# Side-chain replacements in a minibinder against a 2OG-Fe(II) oxygenase

A phenylalanine in the target's C-terminal loop stands out at this site, where aromatic and aliphatic side chains of the starting 83-residue minibinder gather around it. The target is a Rhodobacterales protein of the 2OG-Fe(II) oxygenase superfamily, or possibly one domain of it. Every structure and binding outcome described here is computed rather than measured.

Target: MGKPALHAMDDPLARVNVMEYRRGEALNWHFDRSEFTTTILLQAPEAGGLFEYRRDLRSPEDPNHEGVARLLRGEDPELRRIRLEPGALNIFRGRDTAHRVTPVEGDRPRLVAVFSYFDRPGVRMTPDEQRGFYGRAA

Starting binder: DIVTYKIYLDVFKDDDGDLKLEITFKDDDDDEDSFTFKVEDNKTHVVKIDDGKITVEVSIFLVGDVVLVEIDLGDKTFFLLQN

Co-folded model of the target and the binder:
Amino acid sequence: MGKPALHAMDDPLARVNVMEYRRGEALNWHFDRSEFTTTILLQAPEAGGLFEYRRDLRSPEDPNHEGVARLLRGEDPELRRIRLEPGALNIFRGRDTAHRVTPVEGDRPRLVAVFSYFDRPGVRMTPDEQRGFYGRAA
Amino acid sequence: DIVTYKIYLDVFKDDDGDLKLEITFKDDDDDEDSFTFKVEDNKTHVVKIDDGKITVEVSIFLVGDVVLVEIDLGDKTFFLLQN
Repeated sequence: MGKPALHAMDDPLARVNVMEYRRGEALNWHFDRSEFTTTILLQAPEAGGLFEYRRDLRSPEDPNHEGVARLLRGEDPELRRIRLEPGALNIFRGRDTAHRVTPVEGDRPRLVAVFSYFDRPGVRMTPDEQRGFYGRAA
Repeated sequence: DIVTYKIYLDVFKDDDGDLKLEITFKDDDDDEDSFTFKVEDNKTHVVKIDDGKITVEVSIFLVGDVVLVEIDLGDKTFFLLQN
């Protein structure tokens, strides 16, 4: 299976978004729309900002709401936590893998490049569609 | 542009005994958009926040005795439990 190129400046269907997480900022538990997600960590925070994930928690055929609920209650034994290092290339099945970024600690921001892809020619994210849930879950 | 939202969930029984979910989206300027739905398993509601600029799908699932809420923003689907 071929993948789109990871050179965002050379590929009009792919974009590189650099996301900054400052003290107290996080990204809540979620799945991505795209089957695969690629990130490159550009700068690690002093503490926190860990990548937590649970592979194969759902599939197109099985949303697995009971499994999702168990994960959210902290009861999933297959949860993994990774402290990524600067330069780390992280590739995962974001559609089927639940994942989050824990709150950043300290004054050094977490910087990450995230590659976004579109499946059809002519489909682009507009500025009004580039939104995420940054910060703490209530 | 990136806008951060905090999301608050409140599940309660109204005066008639019906189970309701209130979801509140609060942005960085403390502006809020709130919506209340009857809790029904496997029901999806479409709402708009930020003066209609953002469409959000809120799906409600009953999982045992808890309420699982999925919030779909198009590129990501977030999920929360009622607390």

That phenylalanine is target Phe133. Nearby, the binder's last strand pairs with the target backbone between Trp29 and Arg33, and its fifth to seventh strands meet the target helix spanning His65 to Arg73. Each mutant carries replacements in the binder and is compared with the parent, the best design up to that point.

## 1. Phe61Gln

Consider Phe61Gln, in the fifth strand, where phenylalanine rests against target His65. Relative to the parent, predicted affinity is lowered. Glutamine still reaches His65, but the binder shifts. A flexible amide probably supports the histidine less well than an aromatic ring.

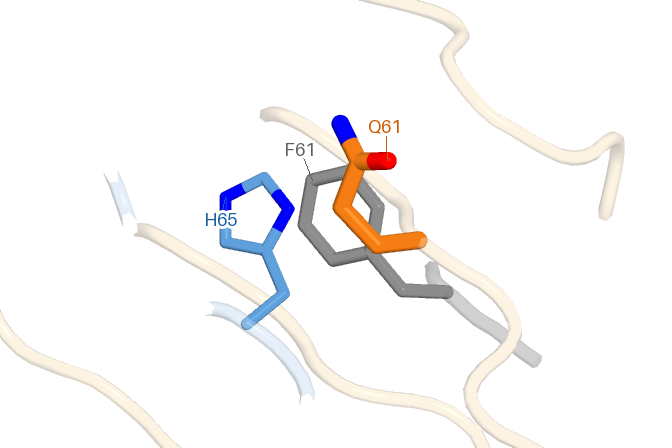
Phe61Gln beside target His65, with the old side chain gray, the new one orange and target residues blue. Each close-up shows one of several predicted models, with close polar atoms joined by dashes; the text follows the consensus of the predictions, so the two can differ.

## 2. Ile2Arg

Ile2, in the N-terminal loop, only grazes target Gln130. If we introduce Ile2Arg, the model shows tighter binding, and this mutant becomes the parent. Arginine forms a salt bridge with target Glu25 and lies against target Arg22. The new ion pair appears to outweigh both the nearby positive charges of target Arg22 and Arg124 and the loss, as the binder shifts, of Lys76's salt bridge to target Asp32.

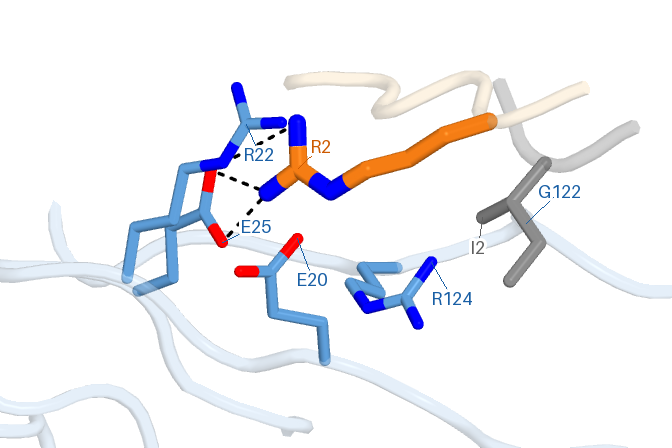
Ile2Arg near target Arg22, Glu25 and Arg124, with the old binder overlaid on the new pose.

## 3. Lys6Asp

Lys6Asp reverses the charge of a first-strand residue that forms a salt bridge with target Asp128. Predicted affinity improves, and the replacement is carried forward. Aspartate lies against target Tyr134, and the binder repositions so that Tyr5, Ile7 and Leu9 form backbone hydrogen bonds with target Tyr134, Arg136 and Ala138, respectively. Giving up the salt bridge may free the strand to pair with the target's tail.

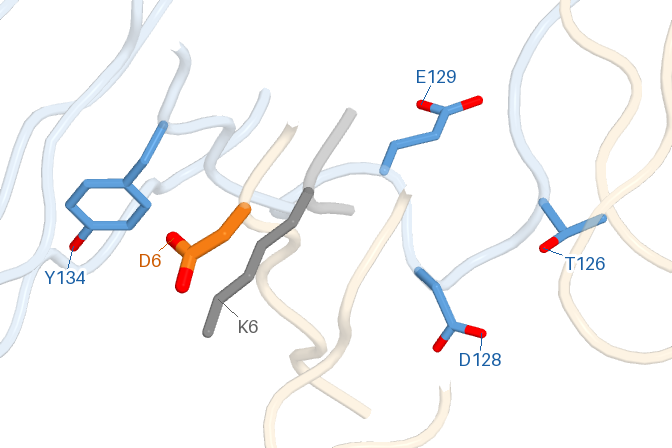
Lys6Asp with target Asp128 and Tyr134.

## 4. Arg2Met + Leu68His + Asp75Pro

In the parent, Arg2 pairs with target Glu25, Leu68 contacts target His65 and Val68, and Asp75 touches target Phe118 while bonding to the backbone of target Arg33. Modeled together, Arg2Met + Leu68His + Asp75Pro appear to impair binding severely. No reliable arrangement of the complex emerges, so the new contacts are unknown, and this mutant cannot apportion the loss.

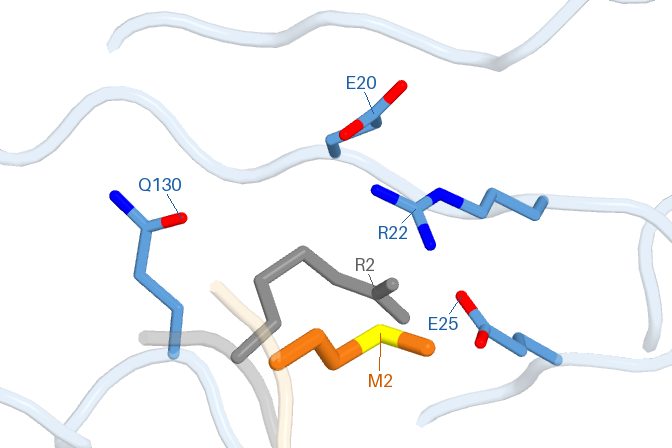
Arg2Met near target Arg22 and Glu25, with the mutant overlaid on the parent's pose.

## 5. Lys76Arg

Lys76, in the last strand, lies against target Leu27 and His30. Introduced into the binder, Lys76Arg gives a predicted affinity that is roughly conserved, and the parent stays. Arginine adds contact with target Met19 and a salt bridge to target Asp32. Hydrogen bonds from Leu9 and Gln82 to target Ala138 disappear, possibly canceling the gain.

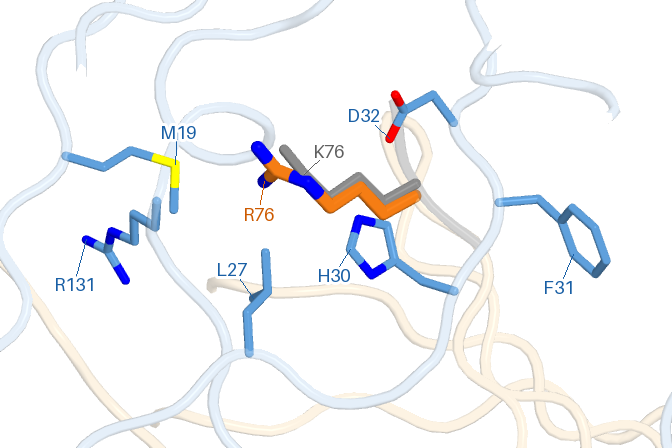
Lys76Arg with target Met19, Leu27, His30 and Asp32.

## 6. Asp75Pro

Consider Asp75Pro alone, in the loop that meets target Arg33 and Phe118. Predicted affinity falls far below the parent's. Proline keeps the backbone bond to Arg33 but touches target Met125 instead of Phe118, and the first strand loses backbone bonds to target Gly132 and Tyr134. The rigid ring may distort the loop, which could be enough to account for mutant 4.

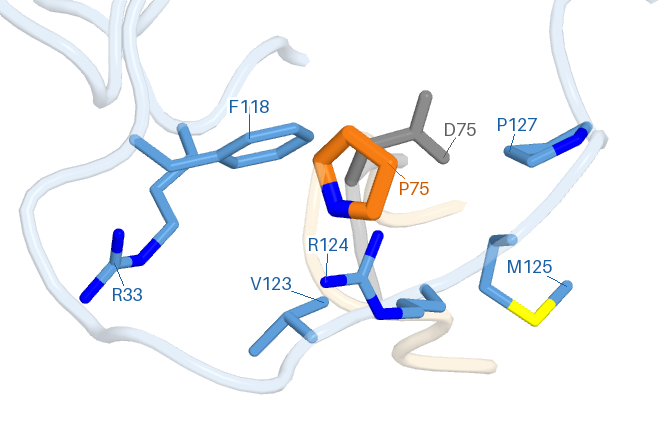
Asp75Pro with target Arg33, Phe118 and Met125.

## 7. Leu68Val

Leu68, in the sixth strand, sits against His65 and Val68 of the target helix. With Leu68Val, the model shows looser binding. Valine contacts target Ala69 instead, the binder moves, and backbone bonds to target Gly132 and Ala138 are lost. The shorter side chain probably cannot fill the space leucine occupies.

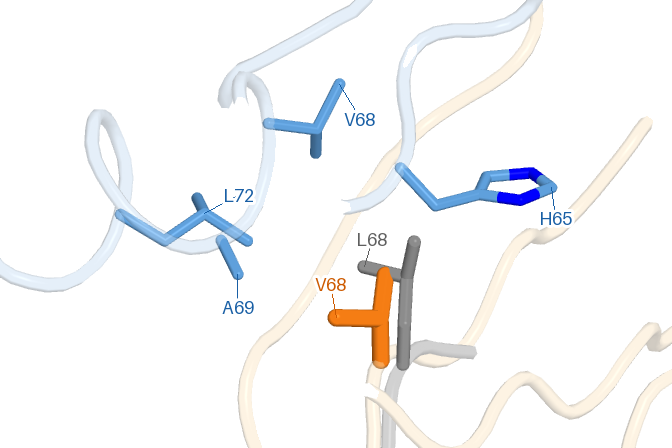
Leu68Val against target His65, Val68 and Ala69.

## 8. Arg2Glu + Asp6Glu + Asp10Gln

This mutant combines Arg2Glu + Asp6Glu + Asp10Gln, at residues that respectively pair with target Glu25, contact target Tyr134 and brush target Ala138. The prediction is a steep decline from the parent. Glu2 and Gln10 find no lasting partner, and Glu6 only skims target Tyr134 and Arg136. The missing salt bridge is a plausible cause, although the replacements are not separated here.

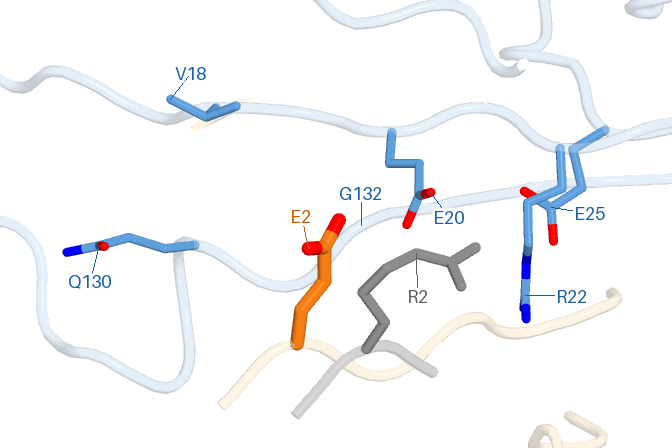
Arg2Glu near target Glu20, Arg22 and Glu25.

## 9. Gln82Leu

Gln82, in the last strand, touches target Ala137 and hydrogen-bonds to the backbone of target Ala138. As modeled, Gln82Leu greatly impairs binding. Leucine makes no persistent contact, the binder shifts, and first-strand bonds to target Gly132 and Tyr134 are lost. Lacking an amide, leucine presumably cannot help hold the end of the tail.

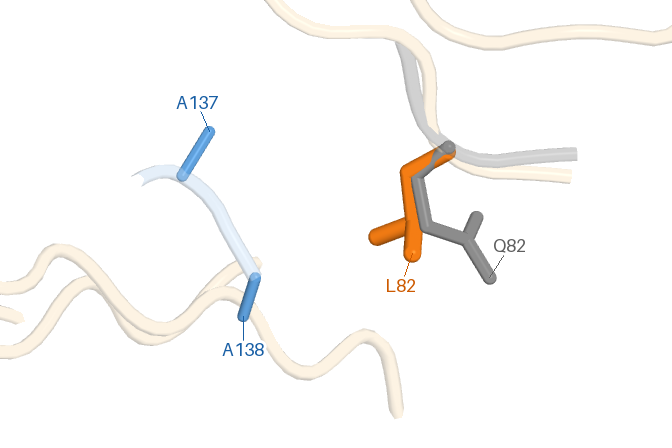
Gln82Leu beside target Ala137 and Ala138.

## 10. Asp6Tyr

Asp6 lies against target Tyr134. Introduced here, Asp6Tyr gives a predicted affinity that is severely compromised. The new ring settles on no target residue, and Thr4 loses contact with target Gly132. A short side chain may fit best beside the tail, though these few changes do not fully explain so large a loss.

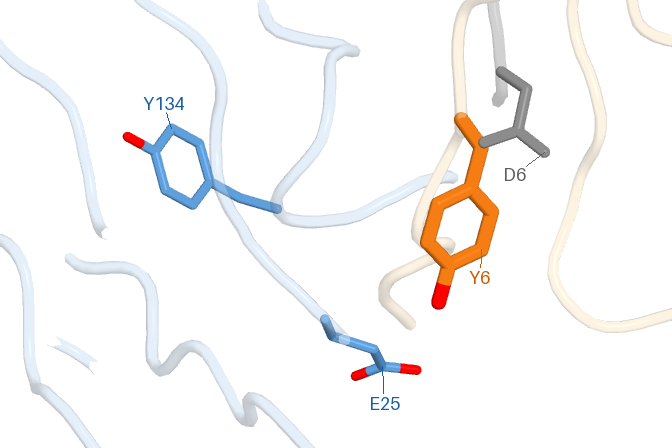
Asp6Tyr with target Glu25 and Tyr134.

## 11. Arg2Glu

Consider Arg2Glu alone, which reverses the charge facing target Glu25 and Arg22. Predicted affinity is sharply lowered. The binder shifts and glutamate pairs with target Arg136, while Tyr5 loses its hold on target Gly132 and Phe133. Repulsion from Glu25 may displace the N-terminus, and this replacement could suffice to explain mutant 8.

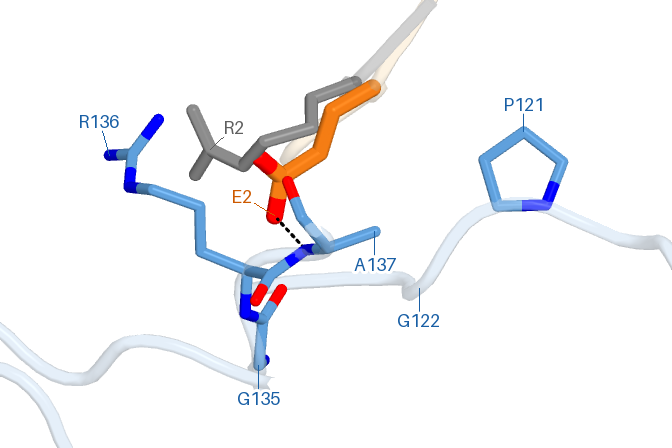
Arg2Glu near target Gly135 and Arg136, with the old binder overlaid on the new pose.

## 12. Arg2Lys

Arg2Lys retains the charge of the residue that pairs with target Glu25 and rests on target Arg22. The model shows looser binding. Lysine keeps the salt bridge, bonds to the backbone of target Glu20 and touches target Tyr134, but it no longer rests on Arg22, and bonds to target Ala138 are lost. Arginine's flat guanidinium group therefore seems to contribute more than charge.

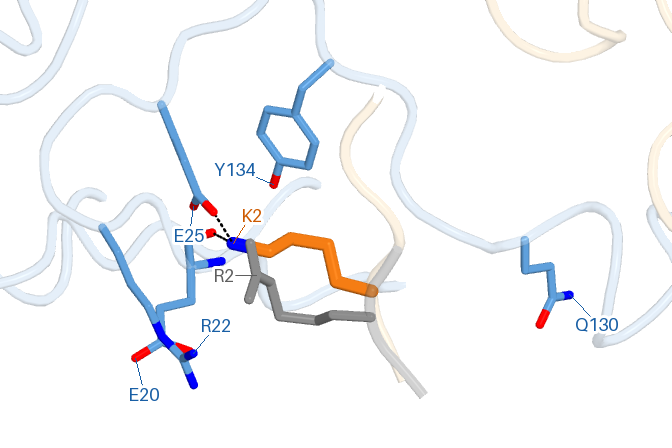
Arg2Lys with target Glu20, Arg22, Glu25 and Tyr134.

## 13. Tyr5Met

Tyr5Met replaces a residue that contacts target Phe133 and bonds to the backbone of target Gly132 and Tyr134. Predicted affinity shows no real departure from the parent, which is retained. Methionine still meets Phe133, but the binder shifts and both Met5 and Ile7 lack the earlier backbone bonds. A new salt bridge from Asp6 to target Arg136 may compensate, suggesting that pairing with the tail is not the only workable arrangement.

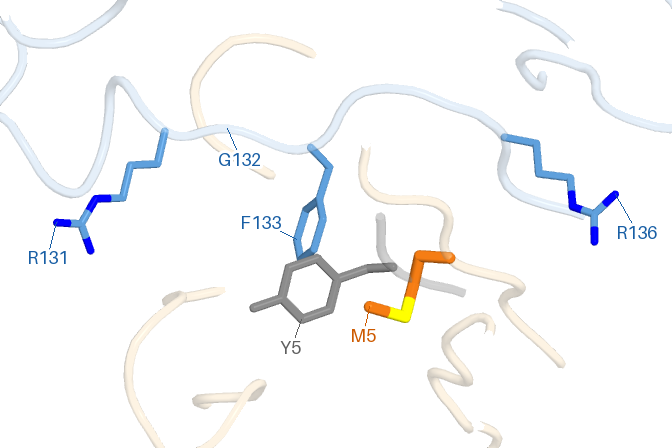
Tyr5Met with target Gly132, Phe133 and Arg136.

## 14. Val3Ile + Phe79Leu + Leu81Ser

Val3 skirts target Gln130 to Gly132. Phe79 sits between the target's Trp29–Phe31 segment and its helix, also reaching target Ala98, and Leu81 contacts target Ala69, Leu72 and Arg73. Modeled together, Val3Ile + Phe79Leu + Leu81Ser appear to enhance binding, and all three are carried forward.

Ile3 remains peripheral. Leu79 keeps the backbone bond to Trp29 and most of the hydrophobic contacts, while Ser81 touches only Leu72. Val63 gains contact with target Ala69, and Glu70 hydrogen-bonds to target His65, although backbone bonds to target Gly132 and Ala138 are lost. Smaller side chains may let the sheet settle against the helix, but no single replacement can be credited.

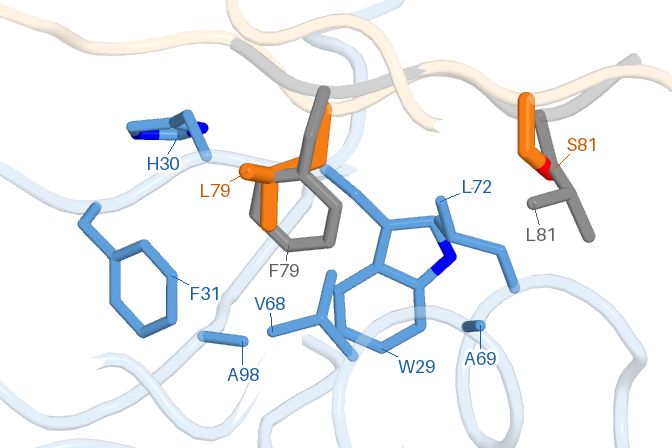
Phe79Leu and Leu81Ser with target Trp29, Phe31, Val68, Ala69 and Leu72.

## 15. Lys13Glu + Asp72Leu + Thr77Val

Lys13 and Asp72 have no regular target partner, and Thr77 bonds to the backbone of target Phe31. Together, Lys13Glu + Asp72Leu + Thr77Val give a predicted affinity that is essentially conserved, and they are not kept. Glu13 stays free, Leu72 of the binder meets target Arg33, and Val77 preserves the backbone bond. Added packing may be offset by the loss of Glu70's bond to target His65.

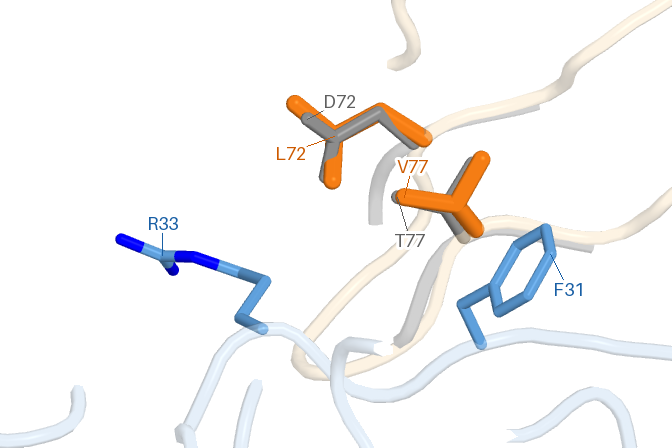
Thr77Val and Asp72Leu with target Phe31 and Arg33.

## 16. Lys76Arg

Consider Lys76Arg in the current parent, where lysine touches only target His30. Predicted affinity is neither appreciably raised nor lowered, and lysine stays. Arginine extends to target Met19 and Leu27, this time without a salt bridge. The position seems to accept either long, basic side chain.

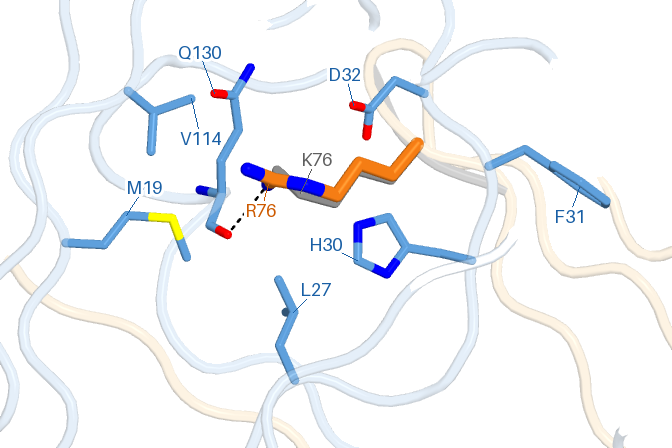
Lys76Arg with target Met19, Leu27 and His30.

## What the target favors

The best design overall is mutant 14, which carries Ile2Arg + Val3Ile + Lys6Asp + Phe79Leu + Leu81Ser. It is predicted to bind far better than the starting design, with a confidently modeled interface.

Final binder: DRITYDIYLDVFKDDDGDLKLEITFKDDDDDEDSFTFKVEDNKTHVVKIDDGKITVEVSIFLVGDVVLVEIDLGDKTFLLSQN

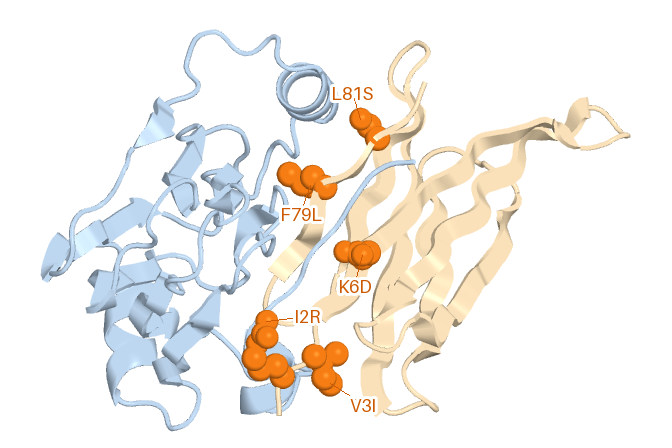
The final complex, with the target pale blue, the binder pale orange and side chains that differ from the start as orange spheres.

The predictions favor a binder whose residues 75, 77 and 79 pair with the backbone of target Arg33, Phe31 and Trp29, and whose Tyr5, Ile7, Leu73 and Phe78 surround target Phe133. Methionine is tolerated at position 5, as is arginine at 76. Against the target helix, they favor Phe61 and Leu68, with Leu79 and Ser81 supported only as part of a combined change.

At the edges, the models prefer arginine at position 2 facing target Glu25, a short aspartate at 6, and glutamine at 82 near the target's tail. They disfavor glutamate or even lysine at 2, lysine or tyrosine at 6, glutamine at 61, valine at 68, proline at 75 and leucine at 82.